# Mutating an antibody Fv against a Rhizobium DUF982 protein

The target was a DUF982 domain-containing protein from an unclassified Rhizobium.

Target sequence, possibly a single domain: MDKNYWPDPVALKLPELGIRTVENTYDAAAYLMEEWPVDHGEAYDRALRMCLLSIRGKKQPATARRAFIDAANEAHIHIKLAA

Starting Fv, numbered sequentially along each chain: VH: EVQLQESGPSLVKPSQTLSLTCSVTGDSITLEFWSWIRKFPGNKLEYMGYILGDIETVYHPSLKSRISITRDTSKNQYYLQLNSVTTEDTATYYCASMPGDVWGAGTTVTVSS VL: DIVLTQSPATLSVTPGDSVSLSCRASQSVEDDLHWYQQKSHESPRLLIKYATQRLSGIPSRFSGSGSGTDFTLSINSVETEDFGMYFCQQAYTSNQTFGGGTKLEIK

This is the structural model for those sequences.
């Protein structure tokens, strides 16, 4: 199993891109770095740290996923989680 | 093997700008988190901030109005600039990885008129 | 800011004693808590990352435990090279903070 994989994906409704499903930490990091629709708050900063550290094997993917959800909430991005 | 080394002046006058360089060998500074940390007299450590490539810099709130952390990828160096220093900025300054498994040797900076 | 309170401030022991150093956070930092040793005139040395993960090359007598707000660094059978300052650091928030330190000294 890819250690960056998220068994419970996160769906986001992005302002210009529509609905996107995030299934791994690498894709989450890419959205944070390239597609984030607002200025960076504390939750964004933590999400970027957790995602990049997880990619390097220093944090668990579940930690990165939680931090990414918190960043989406901070940015007022609509998210849908698996039940 | 990653190594870090600080360089810069050991004495700075009040109201001037403190400028330090961290030279990194053994790893590229691109897409890695690099920190500045200082230790005051009395063994008090303060995390000053970090840089991640050209993506973001994050600073201690009390320093935000006068601190800048920048980089030069071609030299594999990153920099600390601290404006309007006072004697309270006298400290040993370290550059470090995140988490801090690699630190520079530290450079002691005295702010005195 | 997240305040890290380290206790005791000073711990006086004889080599061979086993000790525990406490770090308490003012709010949860999950497992983003690191332990450093610093001897006189040296840079800090990372011993334990993420509360429990001992770095390669760190003697097995060092161990970390805890999560959330209460963390412990344990040294089983202190050796003479272990005397010095010990700091905890949280990296949960962008405004990372250090504890005030515990001085481990010879009795």
């Amino acid at each position: 199993m890819d250690k960056n994989y998220w068994p419970d994906p996160v769906a986001l409704k992005l302002p210009e891109l529509g609905i996107r499903t995030v299934e791994n930490t690498y894709d989450a990091a890419a959205y944070l770095m390239e597609e984030w629709p607002v200025d960076h708050g504390e939750a964004y900063d933590r999400a970027l740290r957790m995602c990049l550290l997880s990619i390097r094997g220093k944090k668990q993917p579940a930690t990165a996923r939680r931090a990414f959800i918190d960043a989406a909430n901070e940015a007022h991005i609509h998210i849908k989680l698996a039940a | 093997e990653v190594q870090l080394q600080e360089s810069g002046p050991s004495l700075v006058k009040p109201s001037q700008t403190l400028s330090l360089t961290c030279s990194v060998t053994g790893d590229s500074i691109t897409l890695e988190f690099w920190s500045w940390i200082r230790k005051f007299p009395g063994n008090k450590l303060e995390y000053m901030g970090y840089i991640l490539g050209d993506i973001e810099t994050v600073y201690h709130p009390s320093l935000k109005s006068r601190i800048s952390i920048t980089r030069d990828t071609s030299k594999n160096q990153y920099y600390l600039q601290l404006n309007s220093v006072t004697t309270e900025d006298t400290a040993t300054y370290y550059c470090a990885s995140m988490p801090g498994d690699v630190w520079g040797a530290g450079t002691t900076v005295t702010v005195s008129s | 800011d997240i305040v890290l309170t380290q206790s005791p401030a000073t711990l006086s022991v004889t080599p061979g004693d086993s000790v525990s150093l406490s770090c308490r956070a003012s709010q949860s930092v999950e497992d983003d808590l690191h332990w450093y040793q610093q001897k006189s005139h040296e840079s800090p040395r990372l011993l334990i990352k993420y509360a429990t993960q001992r770095l390669s090359g760190i003697p097995s007598r060092f161990s970390g435990s805890g999560s959330g707000t209460d963390f412990t660094l344990s040294i089983n059978s202190v050796e003479t090279e272990d005397f010095g300052m010990y700091f905890c650091q949280q990296a949960y928030t962008s405004n990372q903070t250090f504890g005030g330190g515990t001085k481990l000294e010879i009795k």

All structures and binding outcomes here were predicted by computation, and none was measured.

1. The first mutant combined heavy-chain F33→D with light-chain E30→Y and D32→Y, and predicted binding was far weaker than for the starting design, which remained the incumbent. F33 had rested against target R49 and L52, while E30 had formed salt bridges with target R46 and R66, and D32 with R46 and K59. The mutant could not be placed reliably, so its contacts were unknown, but it had given up an aromatic ring and two paired charges.

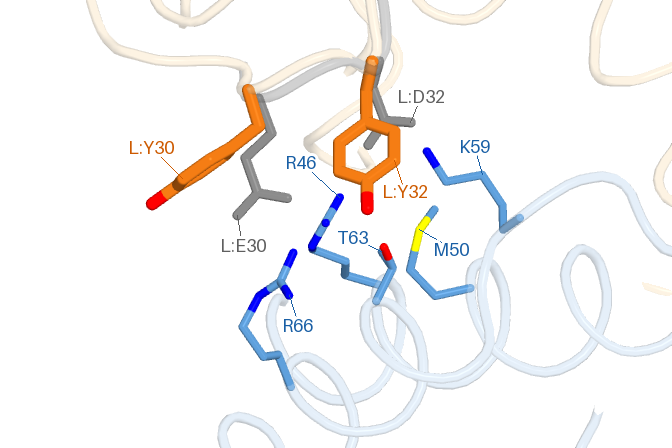
Light-chain D32→Y and E30→Y overlaid on the earlier pose near target R46, K59 and R66, with old side chains gray, new ones orange and target residues blue. Only one of the repeated predictions is pictured each time, with dashes for its possible hydrogen bonds; the text follows the consensus of the predictions, so the two can differ.

2. Heavy-chain Y50→L alone sharply decreased predicted affinity. This CDR-H2 tyrosine had both lain against target R49 and hydrogen-bonded to it. Leucine has neither a flat ring nor a hydroxyl, which may explain why no dependable complex emerged.

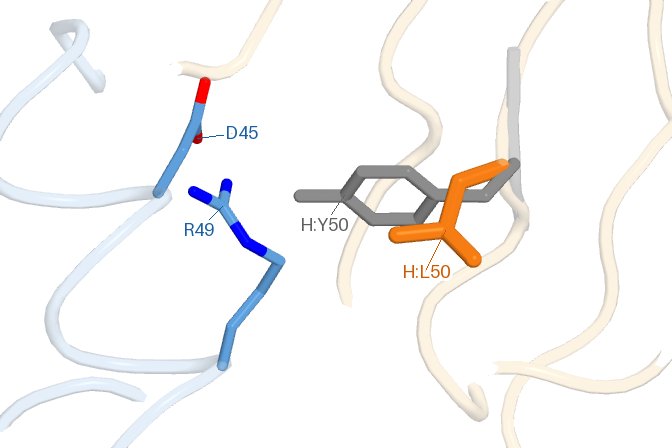
Heavy-chain Y50→L overlaid on the earlier pose beside target D45 and R49.

3. With heavy-chain E32→R and L52→V and light-chain D31→V, the mutant scored far below the incumbent. E32 had paired with target R56, D31 with target K59, and the binder's L52 had touched target L48 and L52. The new pose was uncertain, but facing one arginine with another, removing a second acid and shortening a hydrophobic side chain could each have hurt.

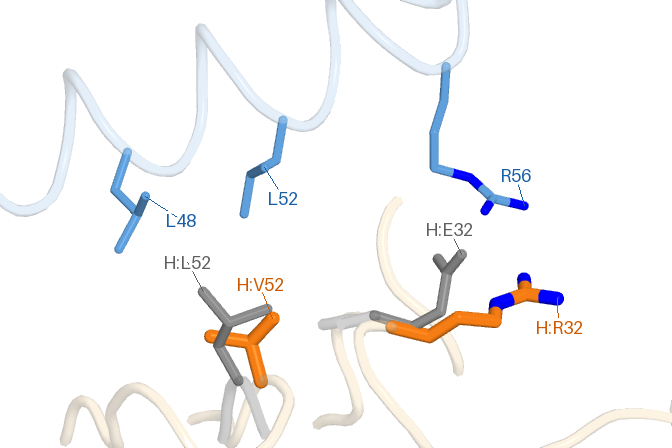
Heavy-chain L52→V and E32→R overlaid on the earlier pose with target L48, L52 and R56.

4. Light-chain E30→Q made the modelled interaction much weaker. The CDR-L1 glutamate had bridged target R46 and R66, and without it the Fv had no trustworthy placement. Glutamine keeps nearly the same shape but is neutral, so the negative charge was probably what mattered.

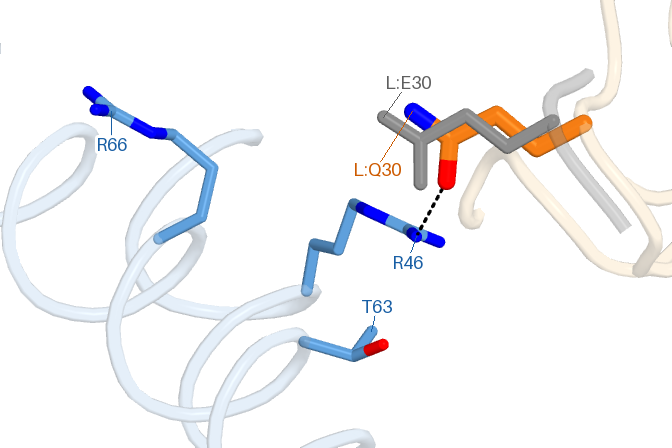
Light-chain E30→Q with target R46, T63 and R66.

5. Predicted affinity decreased with heavy-chain E32→D and M98→A plus light-chain Y92→F. E32 had paired with target R56, M98 had leaned on target R49, and Y92 had touched target R46 while making backbone hydrogen bonds to R46 and R49. Losing most of the methionine side chain was a plausible cost, although the uncertain pose and three simultaneous mutations left the cause open.

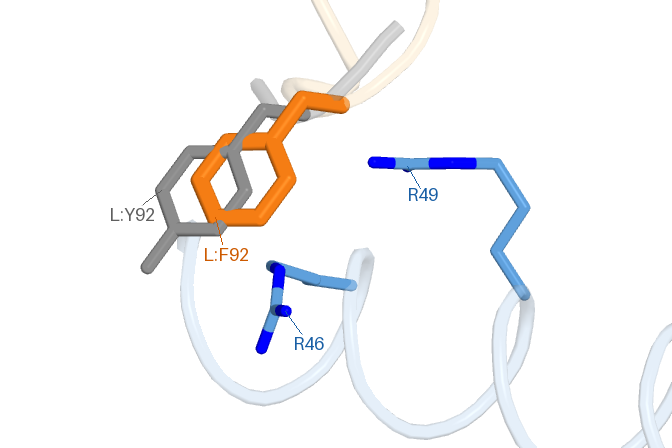
Light-chain Y92→F beside target R46 and R49.

6. Light-chain Y50→W, Y92→E and T93→E together gave far weaker predicted binding. Y50 had lain across target K58 and K59, Y92 had covered R46, and T93 had only grazed E42 and R49. No reliable pose resulted. The larger ring, the lost ring or a new acid near target E42 could have been responsible.

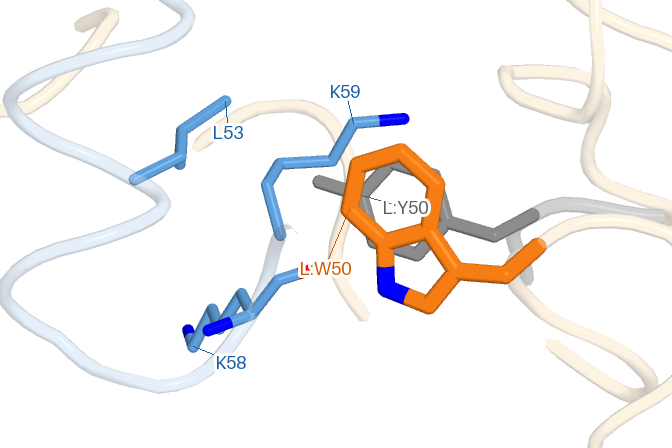
Light-chain Y50→W overlaid on the earlier pose near target L53, K58 and K59.

7. Heavy-chain E32→K with light-chain A91→W and Y92→W scored well below the incumbent. Lysine reversed the charge that had paired with target R56. Two adjacent tryptophans might also have crowded CDR-L3, where A91 had just reached target R49 and Y92 had met R46 and R49, but the model was too uncertain to show this.

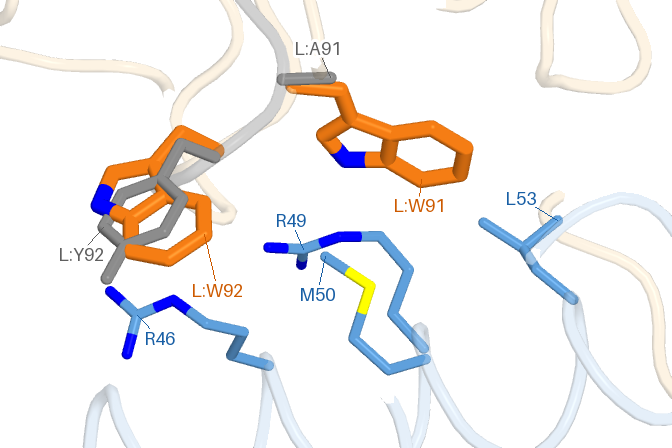
Light-chain Y92→W and A91→W among target R46, R49, M50 and L53.

8. The modelled interaction got much weaker with heavy-chain F33→I and light-chain Y92→V and S94→L. The rings that had met target R49, L52 and R46 became smaller, branched side chains. S94 had hydrogen-bonded to target E42 and R49, and leucine lacks its hydroxyl. With no credible pose, these losses could not be weighed separately.

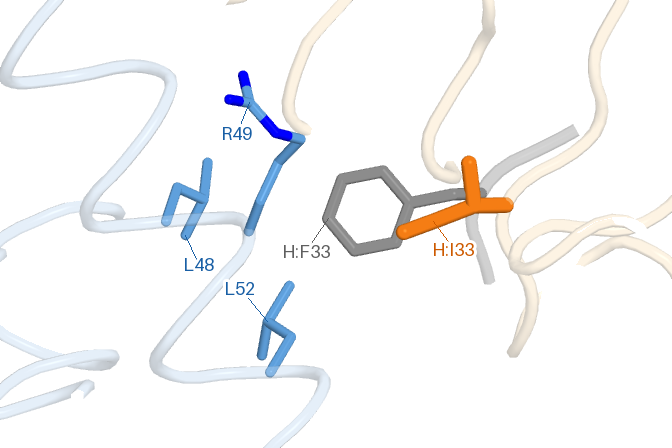
Heavy-chain F33→I overlaid on the earlier pose against target L48, R49 and L52.

9. Heavy-chain D101→E increased predicted affinity, and this mutant became the incumbent. The CDR-H3 aspartate had made only marginal contact with target K58, whereas glutamate formed a salt bridge with it. One extra methylene apparently brought the same charge within reach.

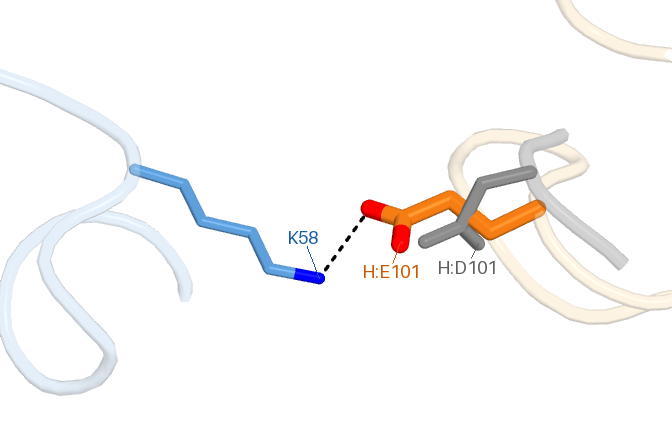
Heavy-chain D101→E and target K58.

10. For heavy-chain L31→M with light-chain Y50→E and S94→G, predicted binding was weaker than the new incumbent's. E50 gained a salt bridge to target K59, but the tyrosine's contact with K58 disappeared, as did the bridge from light-chain D31 to K59. In effect, one acid replaced another as the lysine's partner. Position 31 of the heavy chain lost its backbone hydrogen bond to target R56, and G94 lost the serine's bonds to E42. A new contact between heavy-chain F33 and target L53 evidently did not compensate.

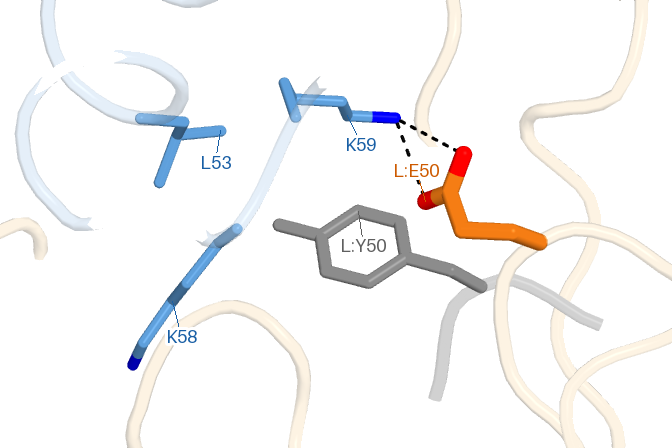
Light-chain Y50→E near target L53, K58 and K59.

11. Heavy-chain E56→Y with light-chain T93→R and S94→Y caused a large decrease in predicted affinity. E56 had touched target L48 but sat close to the like-charged D45, so neutralizing it could have relieved repulsion. Any such benefit may have been outweighed by bulky residues in CDR-L3, where S94 had bonded to target E42. The pose was too doubtful to tell.

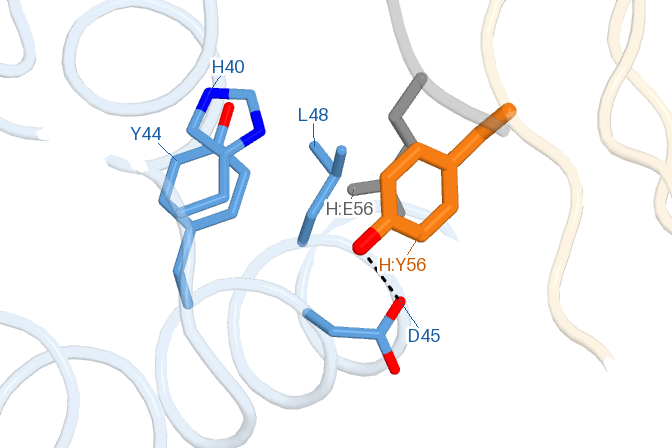
Heavy-chain E56→Y with target H40, Y44, D45 and L48.

12. A mutant carrying heavy-chain E32→Y and light-chain A91→E and Y92→W scored below the incumbent. Y32 lay against target L53 and R56 but could not keep the salt bridge to R56. E91 added a backbone hydrogen bond to target R49, and W92 preserved the tyrosine's contacts with R46 and R49. The missing charge pair was the most visible explanation.

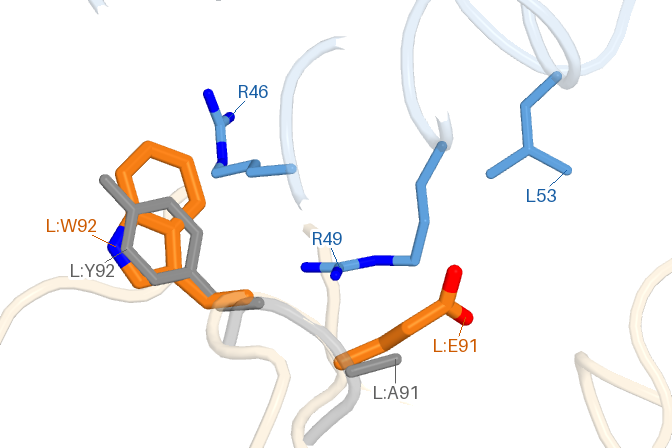
Light-chain Y92→W and A91→E beside target R46, R49 and L53.

13. Heavy-chain V58→I and E101→D with light-chain Y92→L weakened the modelled interaction. I58 made fuller contact with target D45, but returning to D101 removed the salt bridge to K58. L92 kept the tyrosine's contacts, yet light-chain E30 and D32 both lost their bridges to target R46. A ring at position 92 may help hold that arginine in place, though this mutant did not isolate the effect.

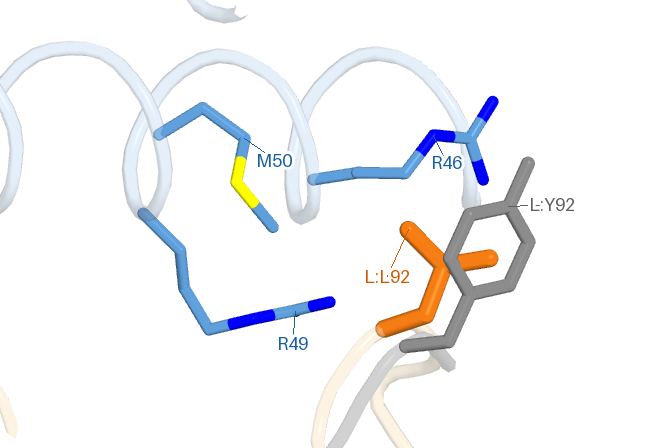
Light-chain Y92→L with target R46, R49 and M50.

14. Predicted binding was far weaker with heavy-chain E32→V and light-chain Y92→L and T93→I. Valine could not replace the charge facing target R56, leucine removed the ring beside R46, and isoleucine put a nonpolar group near E42 and R49. Any of these might have contributed, and no convincing pose was available to distinguish them.

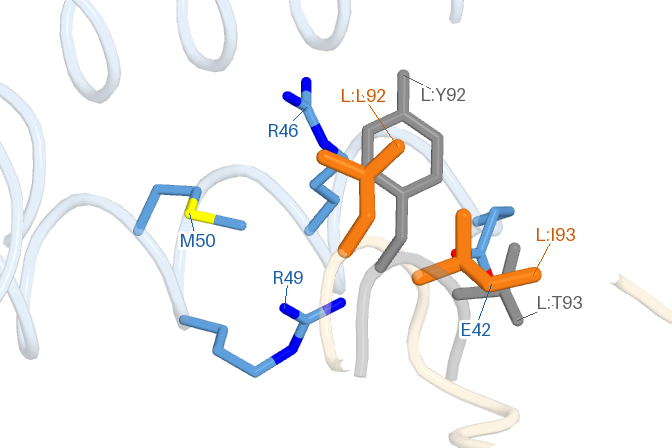
Light-chain Y92→L and T93→I near target E42, R46, R49 and M50.

15. Combining heavy-chain E32→G and E56→Y with light-chain S94→G left the mutant scoring far below the incumbent. The glycines removed the side chains that had bonded to target R56 and E42, and probably loosened both loops. The placement was unreliable, so the effect of tyrosine near target D45 remained unknown.

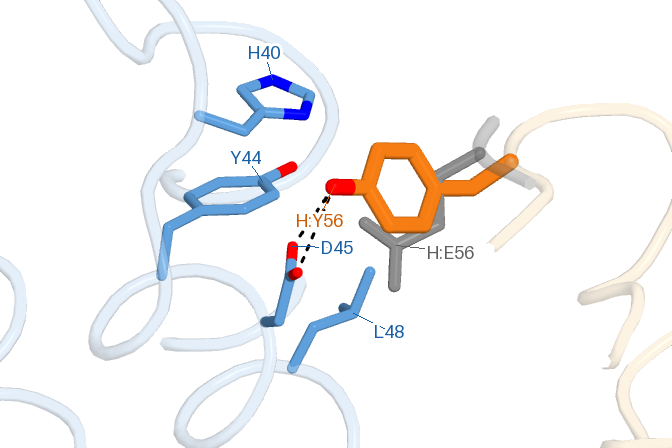
Heavy-chain E56→Y among target H40, Y44, D45 and L48.

16. Predicted affinity decreased steeply with heavy-chain Y50→F and I55→P and light-chain S94→T, and the pose was again unresolved. Phenylalanine kept the ring but not the hydroxyl, consistent with the hydrogen bond to target R49 mattering here and in mutant 2. However, proline also replaced the isoleucine touching target M33, and threonine added a branch beside target E42.

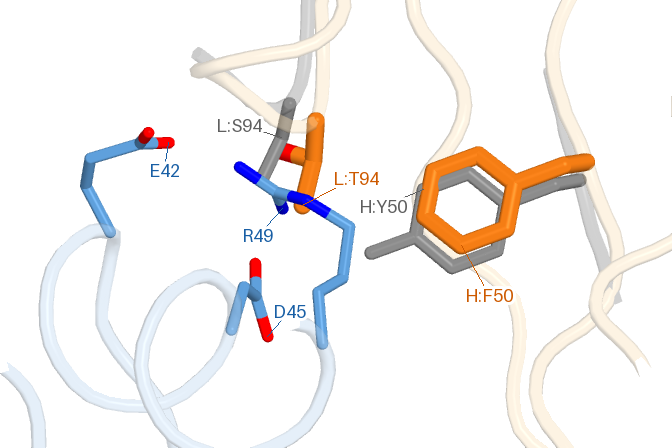
Light-chain S94→T and heavy-chain Y50→F overlaid on the earlier pose with target E42, D45 and R49.

17. Heavy-chain E56→R with light-chain A91→D and Y92→F made predicted binding stronger, and all three were carried into the new incumbent. R56 of the heavy chain formed a salt bridge with target D45, turning a like-charge encounter into an attraction. This was the likeliest source of the gain, although it was not tested alone. D91 still only brushed target R49. F92 kept the contact with R46 and made backbone hydrogen bonds to both arginines, suggesting that the tyrosine hydroxyl was dispensable there.

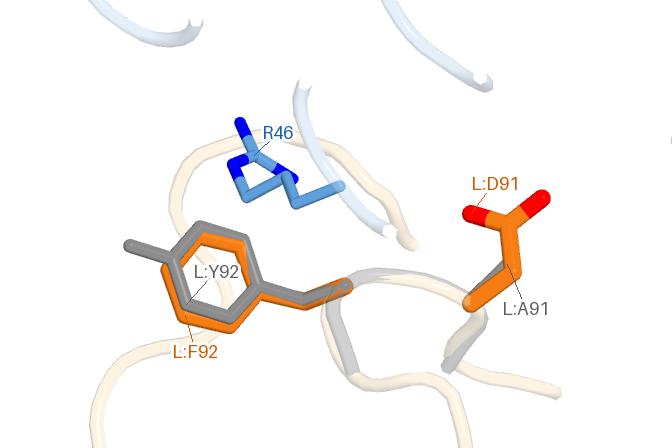
Light-chain Y92→F and A91→D with target R46.

18. With heavy-chain I29→E and E32→D and light-chain L55→D, the modelled interaction got stronger, and this mutant became the incumbent. D32 kept the salt bridge to target R56, though with less side-chain contact. Neither of the other positions touched the target consistently before or after, so the contacts did not explain the gain. Added negative charge may have complemented the basic target surface from a distance.

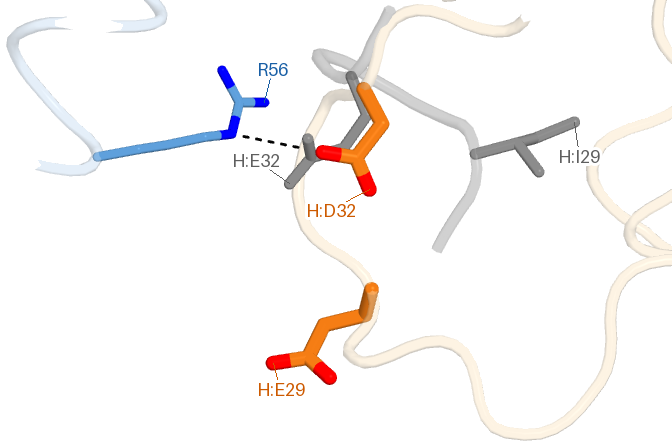
Heavy-chain E32→D and I29→E with target R56.

Mutant 18 was the best design overall and scored far above the start, with a moderately confident predicted interface. It carried heavy-chain I29→E, E32→D, E56→R and D101→E, and light-chain L55→D, A91→D and Y92→F.

Final sequence: VH: EVQLQESGPSLVKPSQTLSLTCSVTGDSETLDFWSWIRKFPGNKLEYMGYILGDIRTVYHPSLKSRISITRDTSKNQYYLQLNSVTTEDTATYYCASMPGEVWGAGTTVTVSS VL: DIVLTQSPATLSVTPGDSVSLSCRASQSVEDDLHWYQQKSHESPRLLIKYATQRDSGIPSRFSGSGSGTDFTLSINSVETEDFGMYFCQQDFTSNQTFGGGTKLEIK

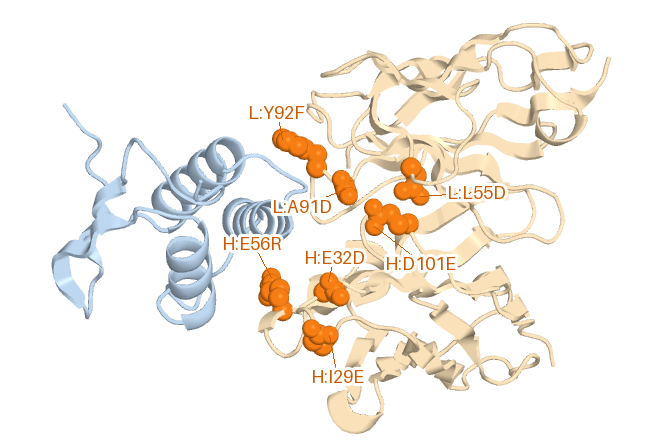
The final complex, with the target pale blue, the binder pale orange and side chains that differ from the start as orange spheres.

The predictions favored matching this largely basic site charge by charge. They favored acids at light-chain 30, 31 and 32 for target R46 and K59, either acid at heavy-chain 32 for target R56, and the longer glutamate at heavy-chain 101 for K58. Opposite the acidic target D45, the preferred design had arginine at heavy-chain 56.

Target R49 was held by heavy-chain F33, Y50 and M98, with Y50 supplying a hydrogen bond. On the light chain, the favored arrangement kept a ring at 92 against R46, tyrosine at 50 over K58 and K59, and a small serine at 94 for E42. Hydrophobic heavy-chain L31, L52 and I55 covered target M33 and L52.

The predictions disfavored neutralizing or reversing the paired acids, replacing the interface rings with aliphatic side chains, and substituting light-chain S94. Only light-chain E30→Q, heavy-chain Y50→L and heavy-chain D101→E were tested singly, so the other preferences remained inferences from contacts and combined mutations.